The target is the cytotoxic translational repressor of a toxin-antitoxin stability system from Actinomycetota.

Target sequence: MPTFETTPRFDRDFKKLTAEDRARFLKVVWDQFIPDLAAGRFRPGLRVKRVQGAPGVYEMTWAPDGRATWQYGPEQQPGTPHVIWRRVGTHAIFDPGPP

Starting nanobody (VHH), numbered sequentially along the chain: EVQLVESGGGVVQPGGSLRLSCAASGFTFSDNLMYWYRQAAGIERELIASIFSDSSPYYVKSVKGRFTISRDNSENTMYLQMNSLRAEDTGLYYCAKRAGGGEFVDFLNSGPPDYWGQGTLVTVSS

Predicted complex (target, then binder):
């Protein structure tokens, strides 16, 4: 089971989501992101890619205009990915950013 | 010191209703994801519902549509309205919270919560 932490900016972004968007994001994280991260590969529908201009930062898609960014952090358990969530919201998390 | 105190349990007939309360103190209640768990005799405690600080609820399948979780952040209290009660709902009901870094991390954490109340007993019998 991967381990997670968040930045203060992510916590603020998360609180700003509507209840509907929060539920949608959490469902995608539970049903798709976590299993794929544990398996070592992400399904195409998550549209995981590196964020250009932000070394070490990755993005994923959870809705048509729903985006989130993360980076890997030091493993808290050997052999288990550790993810630091940075932003969640619309594409506006990239511009004006920062992602 | 974190304290969680459940109340409202009792004996009720199948199809009946009960409302549970959880009085909270020793932390910023309005910032926390809160949980209801239950424990039937001889089995592990199971999550039944959780509620975000903005009152957004989550329910497990077995109680969805029958139970309603709510909170009053000004009174530091969480509630569980239980309707259409069944014999299998019999058990000890706990409110709980995690000591994590925020609601998102807490919601994704599959381990047991860090803080528990004493529980309130619900008995559904003829």
């Amino acid at each position: 089971m991967p381990t997670f932490e968040t930045t203060p900016r992510f916590d603020r972004d998360f609180k700003k989501l509507t209840a509907e968007d929060r539920a949608r994001f959490l469902k995608v994280v539970w049903d798709q992101f976590i299993p794929d991260l544990a398996a070592g590969r992400f399904r195409p529908g998550l549209r995981v890619k590196r964020v250009q201009g932000a070394p070490g930062v990755y993005e994923m898609t959870w809705a048509p205009d729903g985006r989130a960014t993360w980076q890997y952090g030091p493993e808290q358990q050997p052999g288990t990915p550790h993810v630091i969530w940075r932003r969640v919201g619309t594409h506006a998390i990239f511009d004006p950013g920062p992602p | 010191e974190v304290q969680l105190v459940e109340s409202g349990g009792g004996v009720v007939q199948p199809g009946g209703s009960l409302r549970l309360s959880c009085a909270a103190s020793g932390f910023t209640f309005s910032d926390n994801l809160m949980y209801w768990y239950r424990q039937a005799a001889g089995i592990e405690r199971e999550l039944i519902a959780s509620i975000f600080s903005d009152s957004s609820p989550y329910y497990v399948k077995s109680v969805k549509g029958r139970f309603t979780i709510s909170r009053d952040n000004s009174e530091n209290t969480m509630y569980l309205q239980m309707n259409s009660l069944r014999a299998e709902d019999t058990g000890l009901y706990y409110c709980a919270k995690r000591a994590g870094g925020g609601e998102f991390v807490d919601f994704l954490n599959s381990g047991p919560p860090d803080y528990w109340g004493q529980g309130t007993l619900v008995t559904v019998s003829s």

All structures and outcomes described here were computed, and none was measured in an experiment.

## Mutant 1: F104Y and F107Y

With F104Y and F107Y in CDR3, predicted binding was far weaker than for the starting design, which served as the incumbent, the best design so far. Binder F104 had nestled among target T6, F10, F14, F25, L26 and W85, while binder F107 lay against target L26. Tyrosine adds a hydroxyl that may be costly to bury in such nonpolar surroundings. The mutant could not be placed reliably on the target, however, and neither mutation was tested alone.

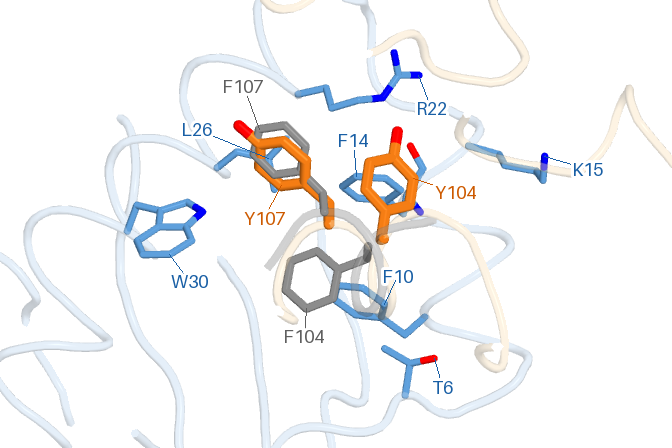
F104Y and F107Y are overlaid on the incumbent's pose, with old side chains gray, new ones orange, and target residues, including F10, F14 and L26, blue. Here and below, any dashes link polar atoms that lie close in one sampled model; the text counts only contacts that most of the models share.

## Mutant 2: F52N and E103W

Pairing F52N in CDR2 with E103W in CDR3 ranked far worse than the incumbent. Binder F52 had rested against target F14, R22 and L26, whereas binder E103 only grazed target K15. A small, polar asparagine would probably cover that patch poorly, and tryptophan replaces a negative charge near a lysine with a bulky ring. Either change could have been responsible.

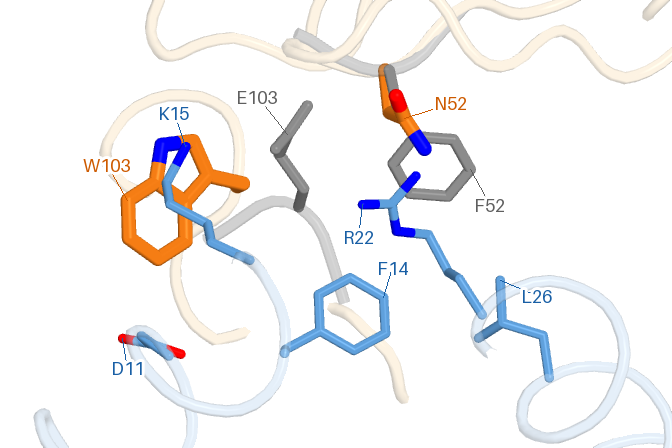
F52N and E103W are superimposed on the incumbent's pose near target D11, F14, K15, R22 and L26.

## Mutant 3: D31K and V105R

D31K in CDR1 and V105R in CDR3 were together predicted to destabilize the complex severely. Binder D31 had made no consistent contact, and binder V105 only brushed the target strand at F4, E5 and T6. Both mutations made the nanobody more positive, and arginine needs more room than valine, but such faint original contacts do not explain so large a loss.

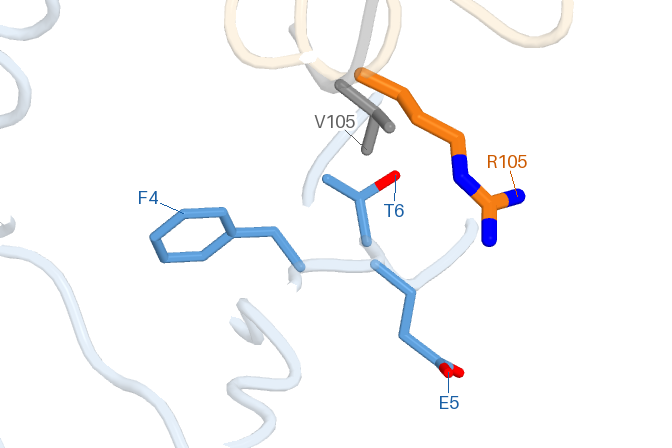
V105R is shown beside target F4, E5 and T6.

## Mutant 4: F52Q and F104Y

The combination of F52Q and F104Y came out far behind in the prediction. In the incumbent, both binder rings met target F14 and L26, one from CDR2 and the other from CDR3. The mutant had no dependable bound arrangement, plausibly because it brought polar groups to this shared hydrophobic surface. The cost could not be divided between the two mutations.

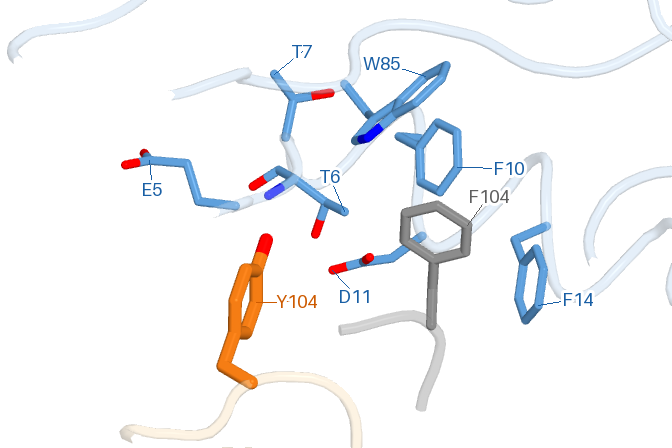
F104Y is laid onto the incumbent's pose among target residues including T6, F10, F14 and W85.

## Mutant 5: F52V and D54N

Two CDR2 mutations, F52V and D54N, were jointly predicted to be strongly deleterious. Binder D54 had formed a salt bridge with target R22, an arginine that binder F52 also touched. Asparagine keeps roughly the shape of aspartate without its charge, while valine stays hydrophobic but lacks the reach of phenylalanine. Lost charge pairing, lost packing or both could account for the result.

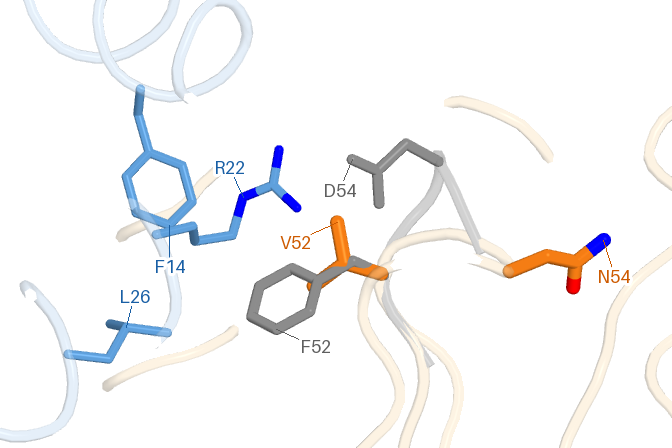
F52V and D54N are overlaid on the incumbent's pose with target F14, R22 and L26.

## Mutant 6: F107L

On its own, F107L in CDR3 made predicted binding much weaker. The binder's phenylalanine had leaned on target L26, and no trustworthy contacts could be assigned to the leucine. Since both side chains are nonpolar, hydrophobicity alone seemed insufficient here. The size or flat face of the ring probably mattered, even though its contact looked modest.

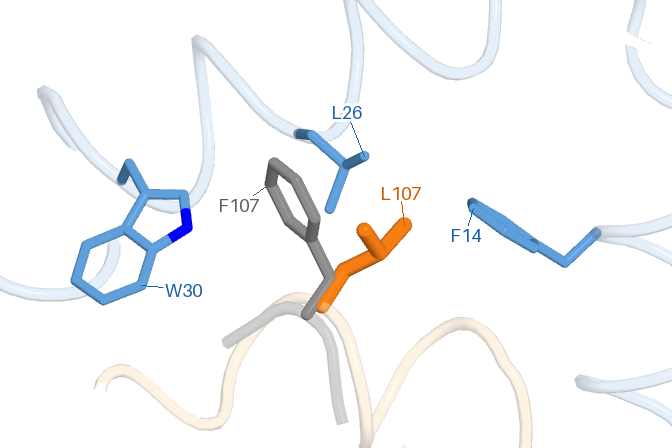
F107L is shown with target F14, L26 and W30.

## Mutant 7: L108W

The CDR3 mutation L108W ranked far below the incumbent. Binder L108 had fitted against target F4 and W30, but with tryptophan there the nanobody's placement became uncertain. A larger hydrophobic side chain can bury more surface only if there is space for it, and the rigid indole may have been too big for this site.

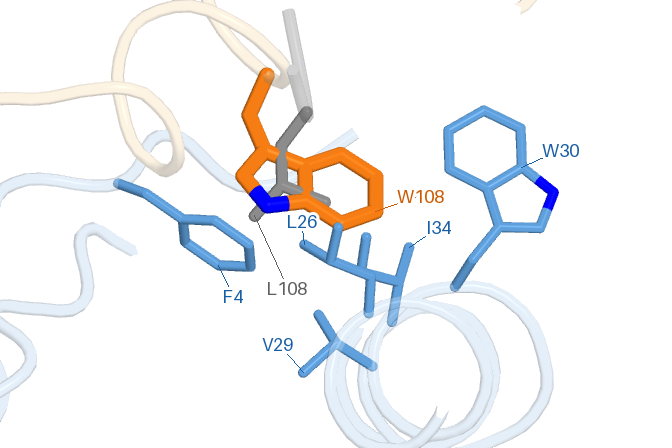
L108W appears among target F4, L26, V29, W30 and I34.

## Mutant 8: P57T

P57T in CDR2 was predicted to destabilize the complex greatly. Binder P57 had no lasting contact with the target, so contacts offer no explanation. Proline restricts the backbone, and one possibility is that it held the loop in a shape that presented binder F52, D54 and S56 to target R22.

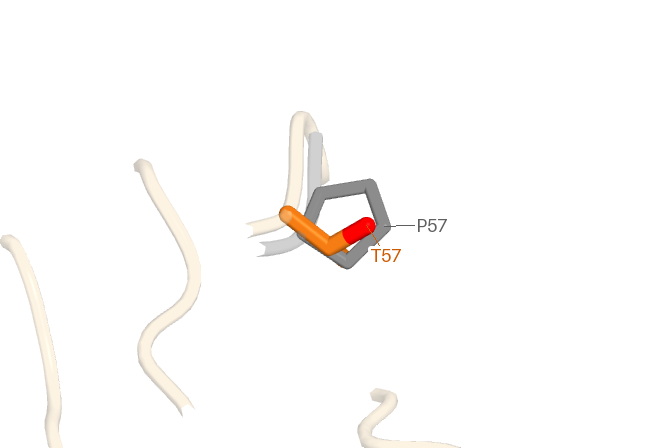
P57T is superimposed on the incumbent's pose, with no target residue near enough to draw.

## Mutant 9: D54E

With D54E in CDR2, the mutant came out far behind in the prediction. Glutamate kept the negative charge that binder D54 had offered to target R22, yet no convincing bound structure emerged. Its extra methylene may have put the carboxylate in a poor position for the salt bridge, which depends on distance and angle as well as charge.

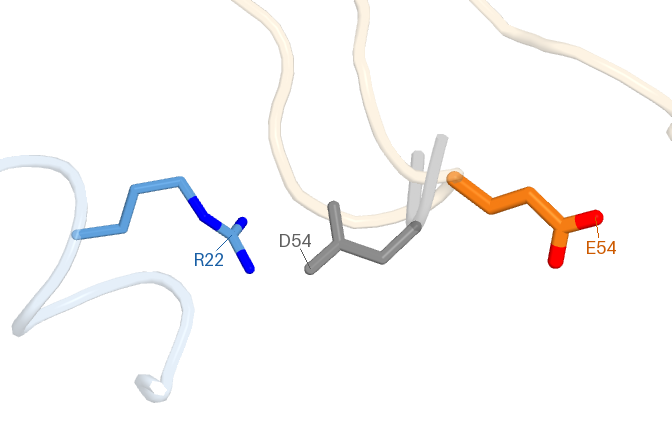
D54E is laid onto the incumbent's pose next to target R22.

## Mutant 10: F104I

Predicted binding was weaker with F104I in CDR3. The binder's ring had occupied a pocket lined by the target aromatics F10, F14, F25 and W85, and the isoleucine's contacts could not be established. Isoleucine is nonpolar but shorter and branched near the backbone, so it would probably fill the pocket less fully, and it offers no ring-to-ring packing.

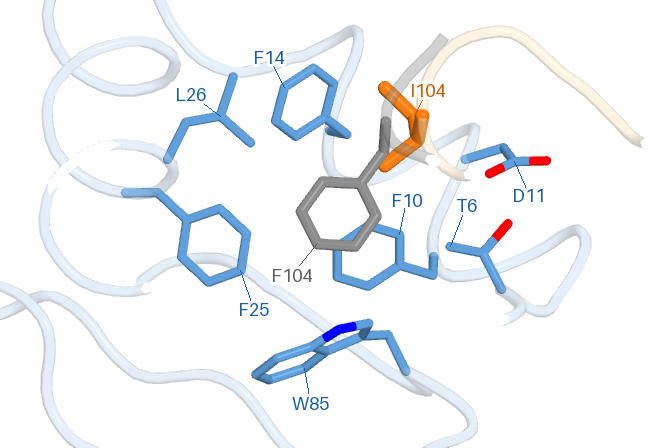
F104I is shown with target T6, F10, D11, F14, F25, L26 and W85.

## Mutant 11: F104R

F104R also ranked worse than the incumbent. It put a flexible, charged side chain where the binder had met the target's aromatic pocket, and the resulting pose was unreliable. Stripping water from a charge is expensive without a partner to compensate. Taken with the isoleucine and tyrosine mutants, this suggested that the pocket preferred a plain nonpolar ring.

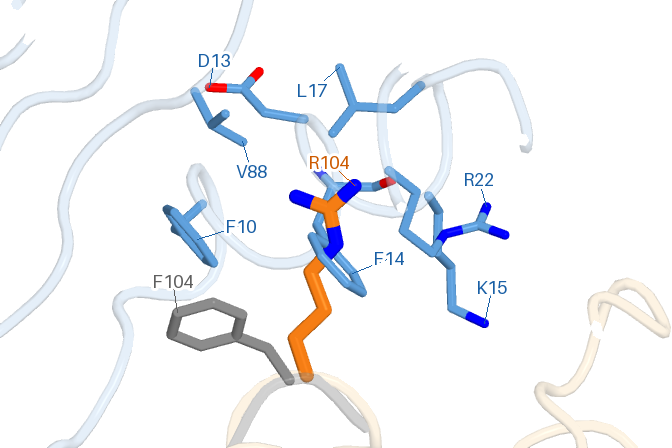
F104R is overlaid on the incumbent's pose near target residues including F10, D13, F14 and R22.

## Mutant 12: D54Y and L108W

Together, D54Y in CDR2 and L108W in CDR3 were predicted to be highly deleterious. Tyrosine removed the charge that had paired with target R22, and tryptophan replaced the leucine lying against target F4 and W30. Because L108W had already caused a large predicted loss alone, this mutant said little about tyrosine at binder position 54.

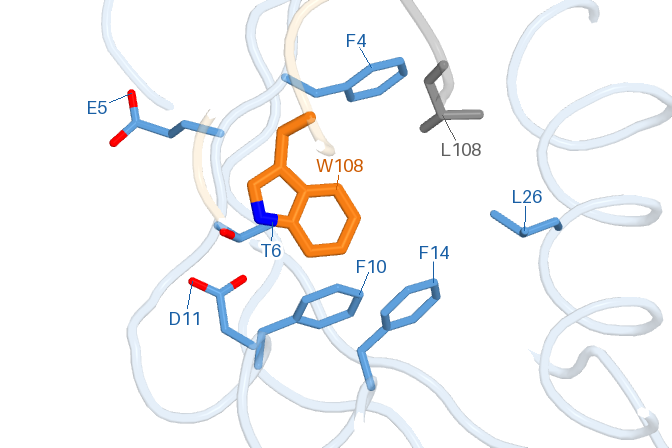
L108W is superimposed on the incumbent's pose with target residues including F4, T6, F10, F14 and L26.

## Mutant 13: G102N

G102N in CDR3 was predicted to be about neutral, and the starting design remained the incumbent. Where glycine had made no regular contact, binder N102 formed hydrogen bonds to target T6 and D11. Elsewhere, binder V105 settled against target F4, binder L108 exchanged target W30 for I34, and binder F52 lost touch with target R22. These gains and losses may have cancelled. New hydrogen bonds can also yield little when they merely replace bonds to water.

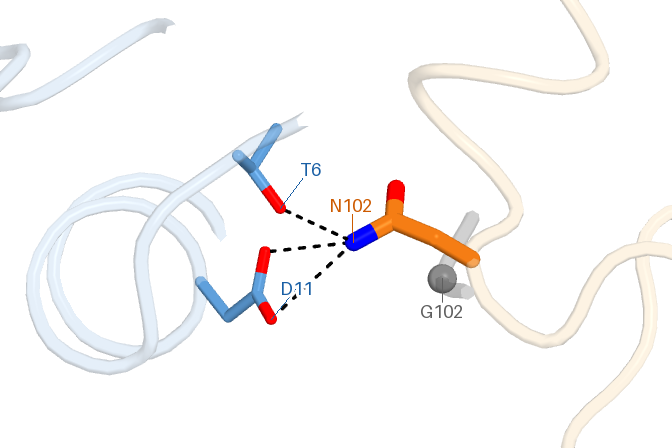
G102N is shown beside target T6 and D11.

## Mutant 14: V105W

The CDR3 mutation V105W left predicted binding far weaker. Binder V105 had only skimmed target F4, E5 and T6, and the tryptophan mutant found no well-defined position on the target. Light contact need not mean spare room. This result and the earlier mutant containing V105R were both consistent with a narrow space beside the target strand.

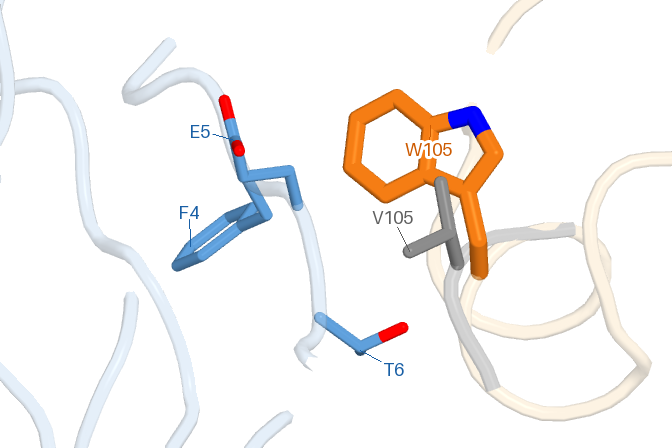
V105W appears alongside target F4, E5 and T6.

## Mutant 15: G102N and S110Q

Combining G102N with S110Q in CDR3 came out ahead in the prediction, and both mutations passed into the new incumbent. Binder N102 again hydrogen-bonded to target T6 and D11. Binder S110 had not engaged the target consistently, but the longer Q110 lay against target M1 and W30. As before, binder L108 moved from target W30 to I34, and binder F52 lost its contact with target R22.

Since G102N alone was neutral, the gain pointed to S110Q, perhaps because glutamine covered the target tryptophan that binder L108 had left. Whether it would have helped without G102N was not tested.

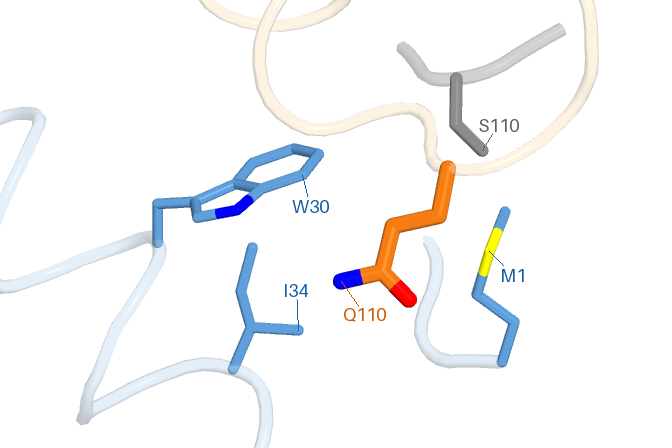
S110Q is shown with target M1, W30 and I34.

## Mutant 16: D54E

D54E, now made on the incumbent carrying N102 and Q110, again ranked far worse. The salt bridge from binder D54 to target R22 gave way to a complex too uncertain to interpret. The changes in CDR3 had apparently done nothing to make CDR2 tolerate a longer acidic side chain.

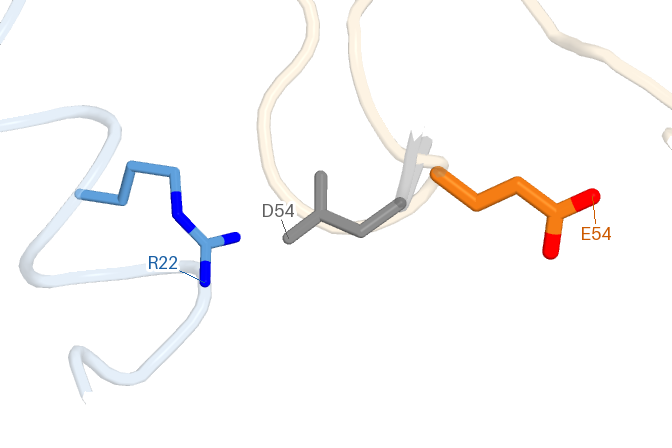
D54E is overlaid on the incumbent's pose beside target R22.

## Mutant 17: D54Q

D54Q was predicted to destabilize the complex sharply. Glutamine is both longer than aspartate and uncharged, so it could not preserve the salt bridge to target R22. Every mutant altered at binder position 54, singly or in a pair, had fallen far behind, suggesting that the site needed a side chain both short and negative.

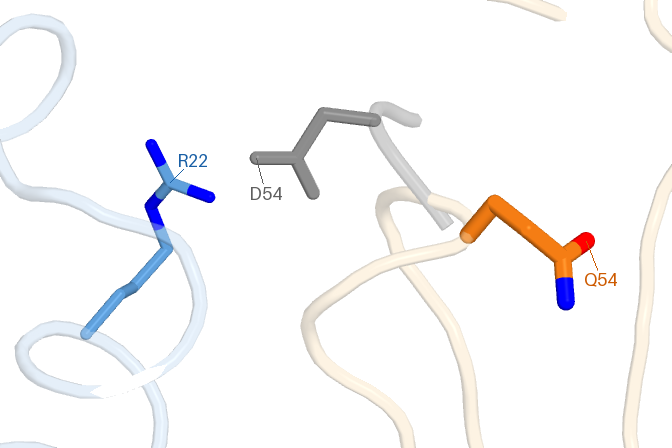
D54Q is laid onto the incumbent's pose near target R22.

## Mutant 18: S56I

Predicted binding was stronger with S56I in CDR2, which joined N102 and Q110 in the incumbent. Binder S56 had hydrogen-bonded to target R22. Isoleucine gave up that bond and instead pressed against A19 and R22 on the target helix, while binder F52 regained its contact with the arginine. Arginine has a nonpolar stem beneath its charged tip, and covering that stem and the nearby alanine may have been worth more than the serine's bond.

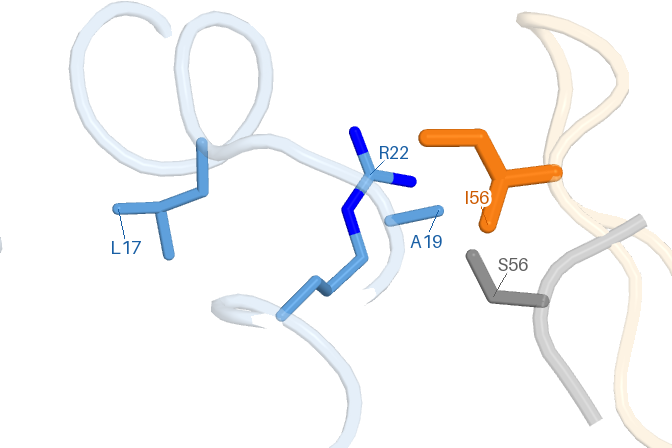
S56I is shown with target L17, A19 and R22.

## Mutant 19: Y58M

Y58M in CDR2 was predicted to be beneficial and was kept in the incumbent. Binder Y58 had made no persistent contact, whereas M58 reached target A23 and L26, on the helix already engaged by binder I56. The slender, flexible methionine could probably follow that surface more closely than a rigid tyrosine, extending the hydrophobic patch around target L26.

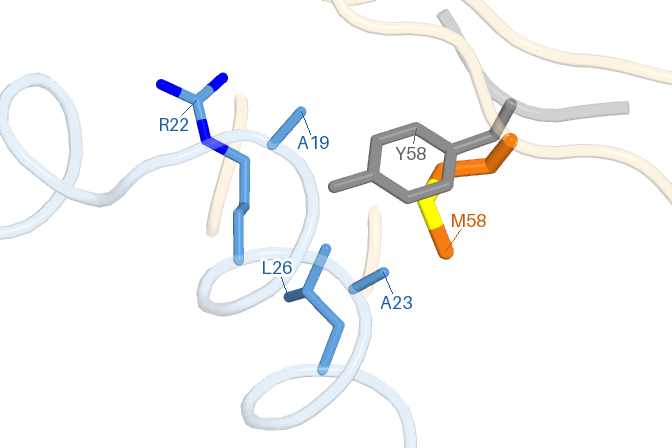
Y58M appears beside target A19, R22, A23 and L26.

## The best design

The best design overall carried S56I, Y58M, G102N and S110Q. It ranked far better than the starting nanobody, and its interface was predicted with confidence.

Final sequence: EVQLVESGGGVVQPGGSLRLSCAASGFTFSDNLMYWYRQAAGIERELIASIFSDSIPMYVKSVKGRFTISRDNSENTMYLQMNSLRAEDTGLYYCAKRAGGNEFVDFLNQGPPDYWGQGTLVTVSS

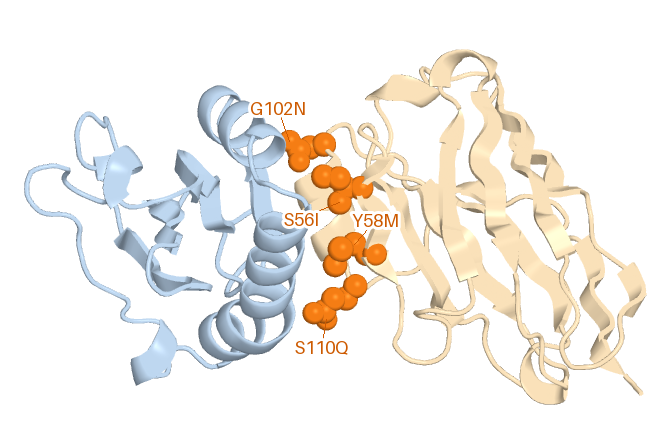
The whole final complex is shown with the target pale blue, the binder pale orange, and the side chains that differ from the start as orange spheres.

## What this target wants from a binder

The predictions favored an aromatic core. Binder F104 filled the pocket formed by target T6, F10, F14, F25, L26 and W85, while binder F52 and F107 also converged on target L26. Single mutations supported phenylalanine at binder positions 104 and 107, but F52 was changed only in pairs, so its case is less certain. Beside this core, smaller aliphatic side chains were favored, with binder V105 ending against target F4 and E5, and binder L108 against target F4, V29 and I34. Target R22 was best served by the short, charged binder D54.

The predicted gains came around that core. They favored hydrophobic side chains at binder positions 56 and 58, along the target helix from A19 to L26, and glutamine at binder position 110, against target M1 and W30. Binder N102 supplied hydrogen bonds to target T6 and D11 but brought no clear advantage alone.

The predictions argued against shrinking the binder's core rings or making them polar, putting tryptophan at 105 or 108, lengthening or neutralizing D54, and exchanging P57 for threonine. They favored keeping that core intact and extending the packing at its edges.